The target was coenzyme PQQ synthesis D from Thermodesulfobacteriota, possibly a single domain of the full protein. Its site was a surface of helices and a connecting loop, rich in acidic and amide side chains. The binder was an antibody Fv.

Target sequence: MQQPQSKADALCAVPVPMPGIRATVSDQGLVRISHPATLKPWLARLLPASVALPLRTLELDAMGTFVWNNIDGTATVDDLAHQVAEHYSCLPAEAQQAVAMFIRQLGQRGILGLR

Starting Fv: VH: DVQLQESGPSLVKPSQTLSLTCSVTGDSITQGRWSWIRKFPGNRLEYMGYVQGNGEPYYNPSLKSRISITRDTSKNQYYLDLNSVTTEDTATYYCANLRRGYWGQGTLVTVSA VL: DIVLTQSPATLSVTPGNSVSLSCRASQSVDHYLHWYQQKSHESPRLLIKAANTLESGIPSRFSGSGSGTDFTLSINSVETEDFGMYFCQQSGSLPYTFGGGTKLEIK

Folding the sequences together gives this model.
């Protein structure tokens, strides 16, 4: 099993912005994302469900900004990695790892979901 | 539904600039790659280039000194300018988003004295 | 530029029979090979993306296979509405390029 099907399935996933996520562009051309703070599960149990969480701002670096600008609701992880490899002239495997890590990090912040 | 529509002159004289507009409805051009493709007589297709939602372009090296692709996000339009045309630039011009499978209906531009 | 060579140039088929169309790339495009149909006076219609993924709304009689440099579009039980031009397009390397096309016509 040198090429598991679950890896191929992960590349077919489509990142999409979660509802309520807003993005702006800084003076330097980098994307800034406003998202609700996320709480650890045990801390969330201590708060009433009606408590509004404060907004956090995440500024993306140049590669993250490039990937974000190509997330269009239909691009797969594989599509985005290929675009990174093209743009930065890097190895396909390096691009896949970088994009997968970026998508995972944004998923952990509740910024992206996978379809 | 997403629609792409080309507009511009159907006849251009040699040495002039060919200028076309793609009007996009049903989706925002702020994300993705928005392309121009042309089909020559005889069914040969050529990828001309794209502009990204953030304004950064790519141009086919075969056209690089003559081509400009720009966009106006407030109008949700993007544009093709092709300088110094010759009769060899006669073709049907399409605007497209290839990854999403969107194509305009195409516009025939004839370059003739 | 990556050259895509399609064969045959013309394919005559009786409706109900199955056919395969070939696209060969001058260098590897991995799975970044797409198939389009274009009928007279219409815009290209995406059929298959990424070598083997059927586009939404496309009949299941269409299928794609291959990777690297050799790709095939298969049509099981050709129907009268399937006649027209078919071409492949690669997005593995810029500039993107198109094949010369295969004309599918009634025998």

Numbering ran sequentially along each chain, not by an antibody scheme. Binder residues are marked heavy or light, and unmarked residues belong to the target. Every structure and every effect on binding came from a computational prediction of the interface, and nothing was measured.

In the starting model, heavy R99 formed salt bridges with D72 and D79, while heavy R33 paired with E86 and lay against Q83. Heavy Q31 and heavy G32 made hydrogen bonds to the target backbone, and the light chain met D78, H82 and E86. Each variant was built on the best design so far, called the template.

## Variant 1: heavy R99G

For this binder, heavy R99G was predicted to hinder binding. The CDR-H3 arginine had bridged D72 and D79, hydrogen-bonded to T74 and rested against T74, A75 and D79. Glycine offers neither charge nor reach, which probably explains the loss, although the variant could not be placed reliably on the target.

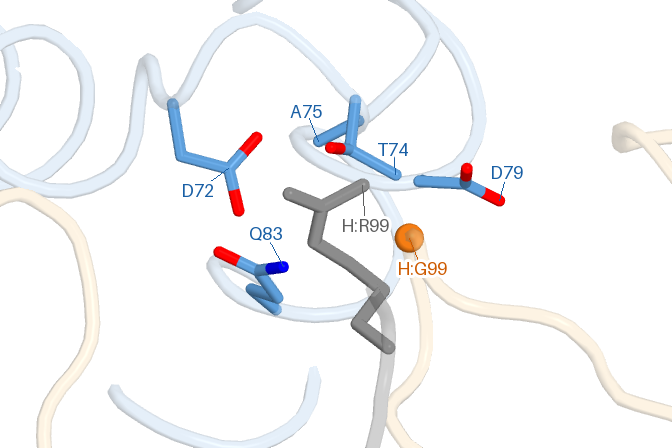
Heavy R99G near D72, T74 and D79, with the old side chain gray, the new one orange and target residues blue. The close-ups each come from a single predicted structure, whose polar contacts are dashed; the text follows the consensus of the predictions, so the two can differ.

## Variant 2: heavy R99M, light Y32I

Grafting heavy R99M and light Y32I onto the template greatly loosened its predicted grip. Methionine is long but cannot form arginine's salt bridges. In CDR-L1, light Y32 had hydrogen-bonded to D78 and leaned on H82, and an isoleucine side chain cannot donate that bond. No dependable pose emerged, and the two effects could not be separated.

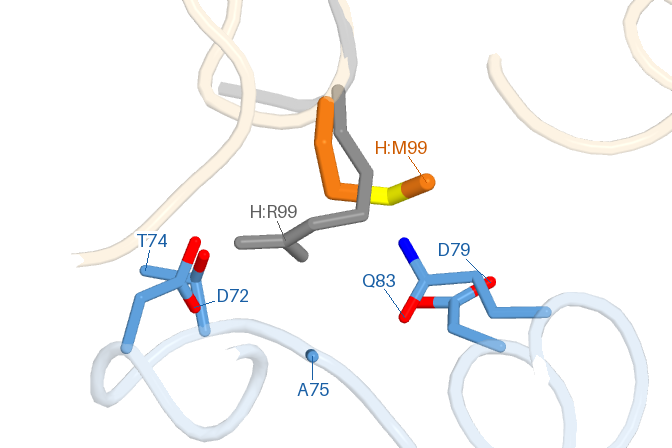
Heavy R99M near D72, T74 and D79, with the variant overlaid on the template's pose.

## Variant 3: heavy R99F

When heavy R99F was introduced into the template, predicted binding declined. Phenylalanine supplied bulk but nothing to pair with D72, D79 or the T74 hydroxyl, and the complex was modelled without confidence. Together with the glycine result, this suggested that filling space could not substitute for arginine's polar chemistry.

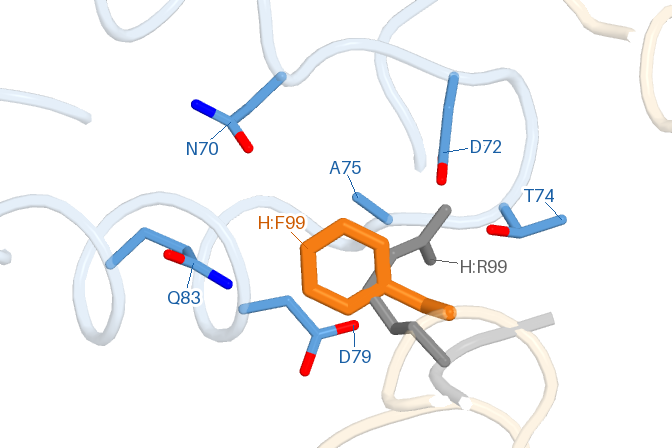
Heavy R99F with N70, D72, T74, D79 and Q83.

## Variant 4: light Y96G

Judged against the template, the light Y96G variant's computed hold was far looser. This CDR-L3 tyrosine had only grazed E86, so its target contacts did not explain the size of the loss, and the variant's placement was uncertain. The ring may have supported neighbouring loops or the junction of the heavy and light chains.

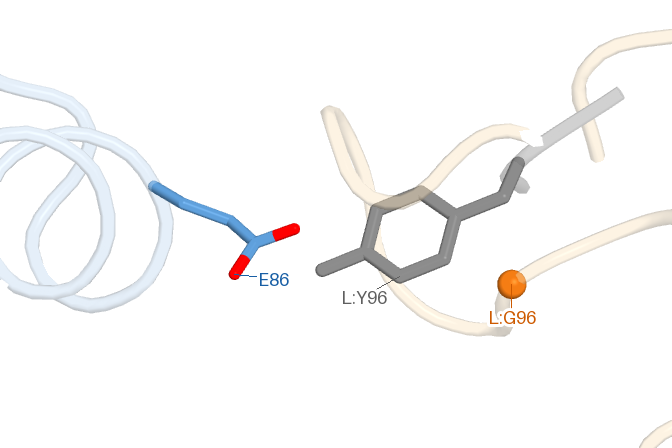
Light Y96G beside E86.

## Variant 5: heavy R100G

Heavy R100G was scored, and the verdict was a large predicted loss. This second CDR-H3 arginine had simply rested against T74, and the glycine variant yielded no trustworthy pose. Losing a positive charge near an acidic surface, or making the loop more flexible, may have mattered more than that modest contact.

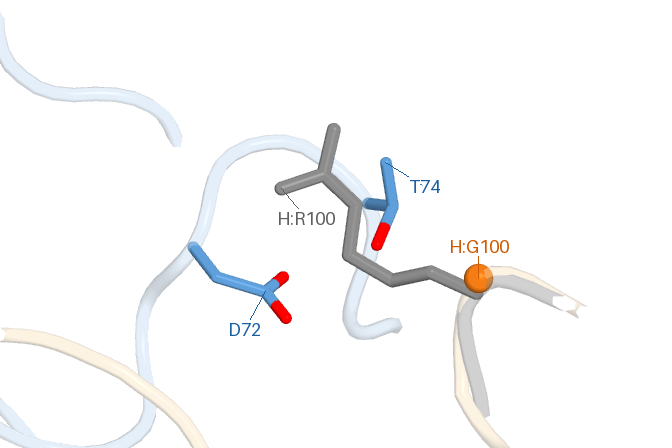
Heavy R100G near D72 and T74, superposed on the template's pose.

## Variant 6: light Y32G, light L94I

For this binder, light Y32G with light L94I was predicted to hinder binding severely. Glycine removed the side chain that met D78 and H82, while isoleucine moved the branch point of the CDR-L3 residue lying against E86. The new contacts could not be read reliably, and either replacement could have been responsible. The starting design remained the template.

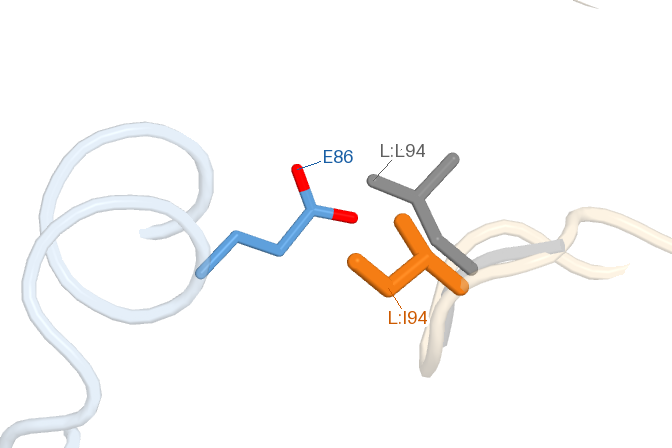
Light L94I beside E86, overlaid on the template's pose.

## Variant 7: heavy Q52Y, light Y32R

Grafting heavy Q52Y and light Y32R onto the template improved its modelled grip. In CDR-H2, heavy Q52 had hardly reached F66 and N70, whereas tyrosine packed against both and hydrogen-bonded to N70. Light R32 kept the packing on H82 and engaged D78 through a salt bridge and a hydrogen bond to its backbone. The backbone bond from light S91 to H82 was lost.

An aromatic ring beside phenylalanine and a positive charge beside aspartate were both plausible sources of the gain, but neither was isolated here. Both replacements entered the template.

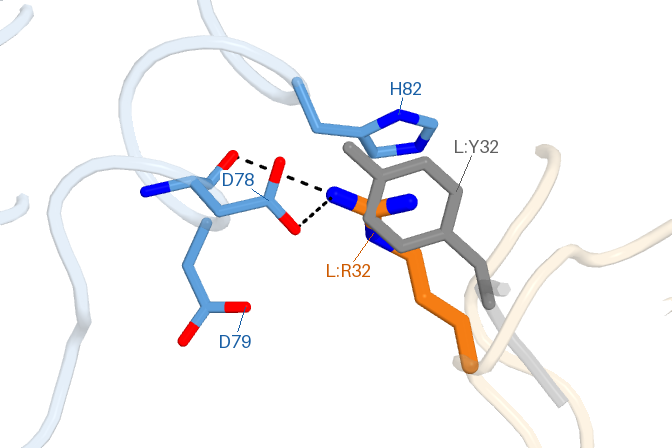
Light Y32R with D78, D79 and H82.

## Variant 8: light H31K

When light H31K was introduced, predicted binding improved. The CDR-L1 histidine had hydrogen-bonded to D78, yet lysine made no persistent contact, so direct contacts did not account for the gain. Longer-range attraction to the acidic site was one possibility. Light K31 was carried forward.

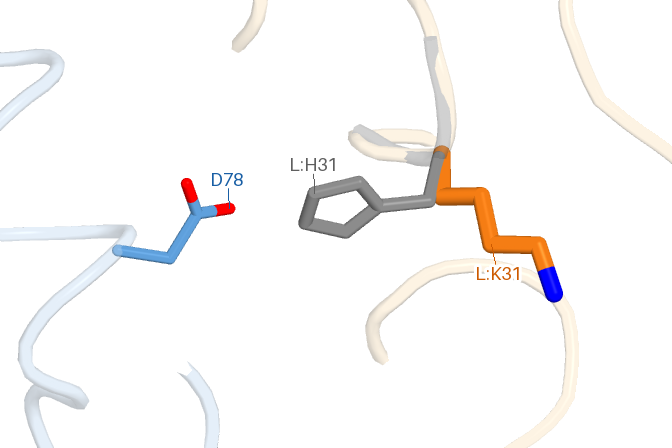
Light H31K near D78.

## Variant 9: heavy N54E

Against the template, the heavy N54E variant's predicted hold was much looser. The CDR-H2 asparagine had only brushed N69, and no reliable complex was obtained with glutamate. So faint a contact explained little, though added negative charge may have been unwelcome near this site, or the loop may have changed shape.

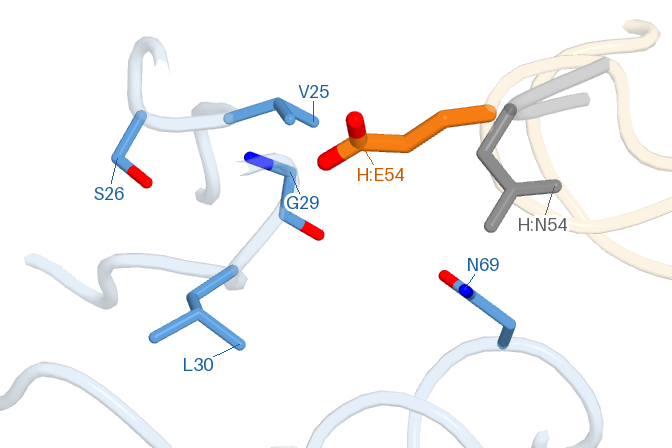
Heavy N54E with V25, S26, G29, L30 and N69, superposed on the template's pose.

## Variant 10: light R32H

Scoring light R32H returned a large predicted loss. Histidine still lay against H82 and hydrogen-bonded to it, but both of arginine's links to D78 disappeared. Elsewhere, light K31 formed a salt bridge with D78, heavy Y52 gained packing on N69, and the backbone bond to H82 moved from light G92 to light S91.

These new contacts did not compensate. The inference was that light position 32 needed to reach D78 itself, as tyrosine and arginine had. The template kept light R32.

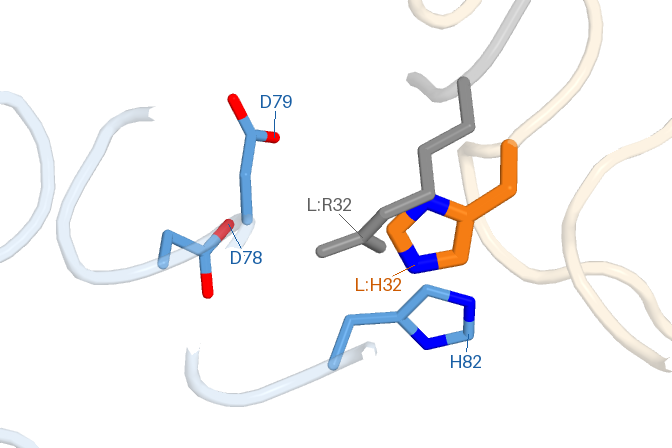
Light R32H with D78, D79 and H82.

## Variant 11: heavy G32L, light L94I

For this binder, heavy G32L with light L94I was computed to hinder binding greatly. Heavy G32 in CDR-H1 had shared a main-chain hydrogen bond with N69, and light L94 had rested on E86. A leucine might crowd that close backbone approach, but the variant had no clear docking arrangement. Light L94I, also present in variant 6, could equally have contributed.

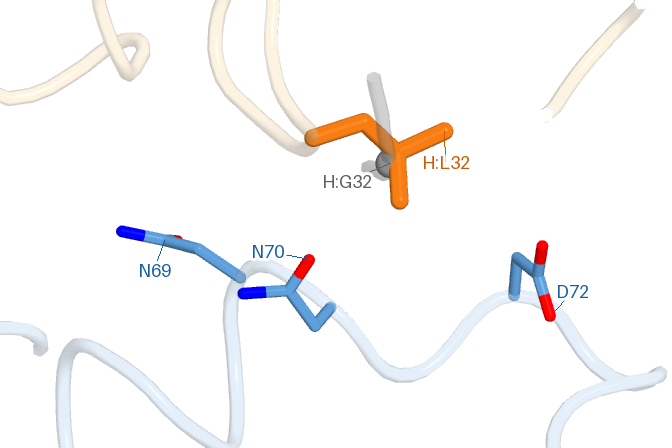
Heavy G32L near N69, N70 and D72.

## Variant 12: heavy T30N, heavy G32Q

Grafting heavy T30N and heavy G32Q onto the template sharply loosened its predicted grip. Heavy T30 had made no lasting target contact, so crowding of the backbone bond between heavy G32 and N69 seemed the likelier cause. That reading stayed tentative, because the pose was unresolved and the glycine had again been replaced as part of a pair.

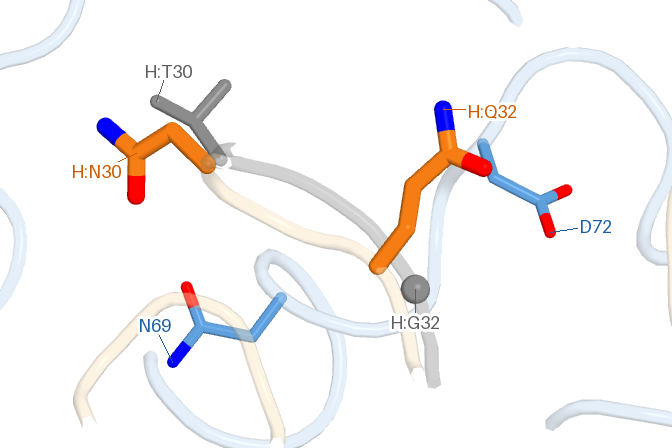
Heavy G32Q and heavy T30N near N69 and D72, overlaid on the template's pose.

## Variant 13: heavy Q31I

When heavy Q31I was introduced, computed binding improved. The CDR-H1 glutamine had hydrogen-bonded to the backbone of W68 and I71 and touched D72. Isoleucine gave up those bonds and packed against N69 and D72. Heavy R99 also lost its salt bridge with D79, and heavy R100 its contact with T74.

A compact nonpolar side chain costs less to remove from water and hold still, which may have outweighed the lost bonds. Heavy I31 joined the template.

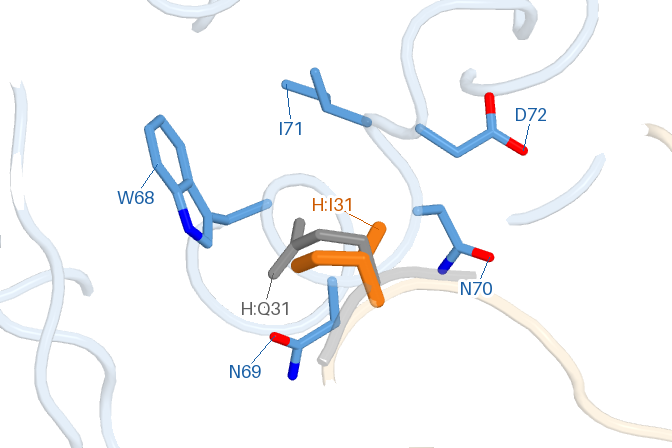
Heavy Q31I with W68, N69, I71 and D72.

## Variant 14: light V29I

Judged against the template, the light V29I variant's predicted hold was neither firmer nor looser. Neither residue at this CDR-L1 position engaged the target consistently, and the extra carbon was apparently accommodated. The template kept valine.

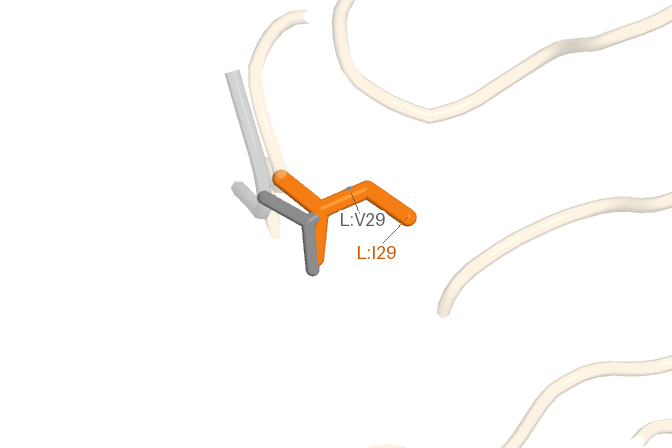
Light V29I, with no target residue close enough to draw.

## Variant 15: heavy T30D

Heavy T30D was scored, and the predicted effect was neutral. Threonine and aspartate both only skimmed N69. This CDR-H1 position was probably peripheral enough to tolerate a negative charge. The replacement was not carried forward.

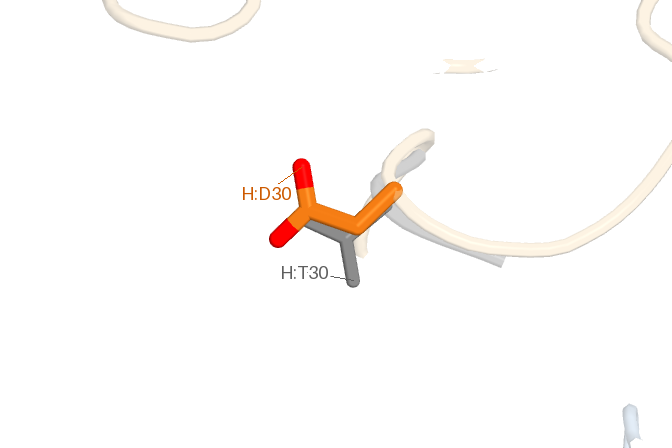
Heavy T30D, with no target residue within drawing range.

## Variant 16: light D30E, light K31H

For this binder, light D30E with light K31H was predicted to be binding-neutral. Neither acid at light position 30 held a target contact, while the restored histidine regained its hydrogen bond to D78. Reversing variant 8 might have been expected to cost something, so lysine's advantage may have depended on context or been offset by the glutamate. The template was unchanged.

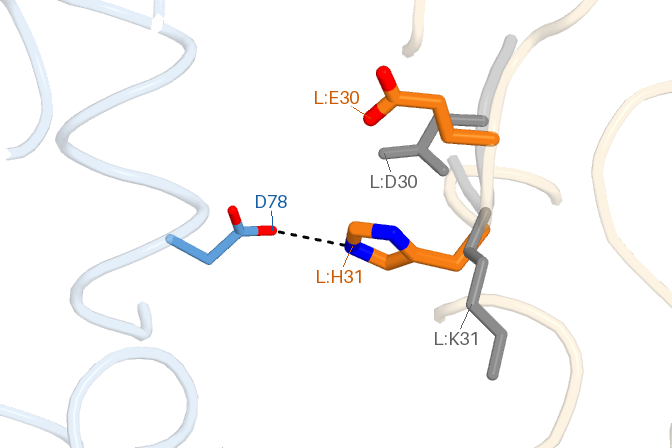
Light K31H and light D30E near D78.

## Variant 17: heavy Y52S, heavy R99N

Grafting heavy Y52S and heavy R99N onto the template left its modelled grip far weaker. Heavy Y52 had covered F66 and N70, while heavy R99 by then paired with D72, lay against A75 and hydrogen-bonded to Q83. Both new side chains were shorter and uncharged, and probably could not sustain those contacts. No convincing pose was found, and each replacement's share remained unknown.

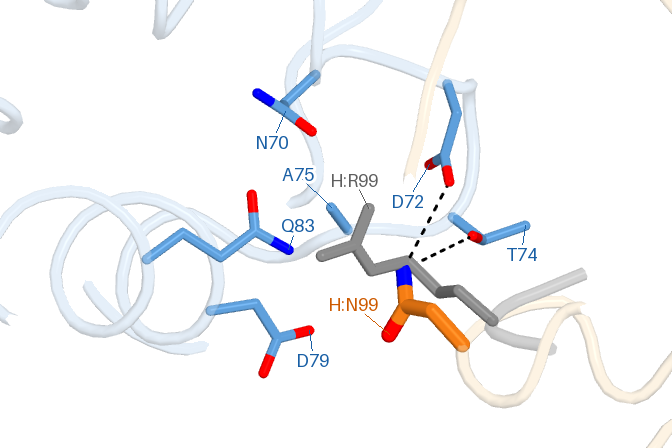
Heavy R99N with D72, A75, D79 and Q83.

## Variant 18: light S93R

When light S93R was introduced, predicted binding held steady. Serine and arginine at this CDR-L3 position each made only marginal contact with E86. No salt bridge formed, suggesting that a positive charge merely near an acid was not enough. Serine stayed in the template.

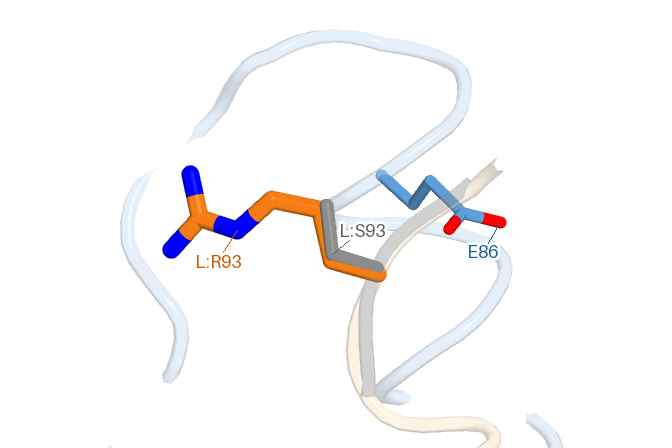
Light S93R beside E86.

## The final design

The best design was variant 13, which carried heavy Q31I, heavy Q52Y, light H31K and light Y32R. It was predicted to bind far better than the starting Fv, and its interface was modelled with confidence.

Final Fv: VH: DVQLQESGPSLVKPSQTLSLTCSVTGDSITIGRWSWIRKFPGNRLEYMGYVYGNGEPYYNPSLKSRISITRDTSKNQYYLDLNSVTTEDTATYYCANLRRGYWGQGTLVTVSA VL: DIVLTQSPATLSVTPGNSVSLSCRASQSVDKRLHWYQQKSHESPRLLIKAANTLESGIPSRFSGSGSGTDFTLSINSVETEDFGMYFCQQSGSLPYTFGGGTKLEIK

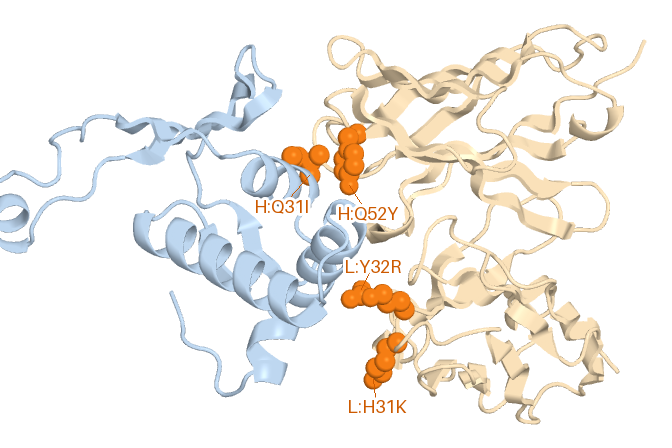
The whole final complex, with the target pale blue, the binder pale orange and side chains that differ from the start as orange spheres.

## What the predictions favored

The predictions favored long, positive side chains that reached the target's acids: heavy R99 at D72 and light R32 at D78. Heavy R33 paired similarly with E86, although it was never varied. Around these charges, the preferred design placed nonpolar heavy I31 against N69 and D72, and the ring and hydroxyl of heavy Y52 at the F66 and N70 patch, though that tyrosine was never tested alone. Backbone hydrogen bonds from heavy G32 to N69 and light G92 to H82, with packing by heavy R100 on D72 and light L94 on E86, completed the interface.

The replacements to avoid were uncharged residues at heavy 99, histidine at light 32, glutamate at heavy 54, and glycine at heavy 100 or light 96, where modest contacts concealed a large predicted cost. Larger residues at heavy 32 and isoleucine at light 94 were disfavored only as members of pairs. Light 29, heavy 30 and light 93 each tolerated a replacement without benefit. Overall, the models preferred well-placed arginines supported by close packing, and an extra hydrogen bond or charge did not by itself ensure better predicted binding.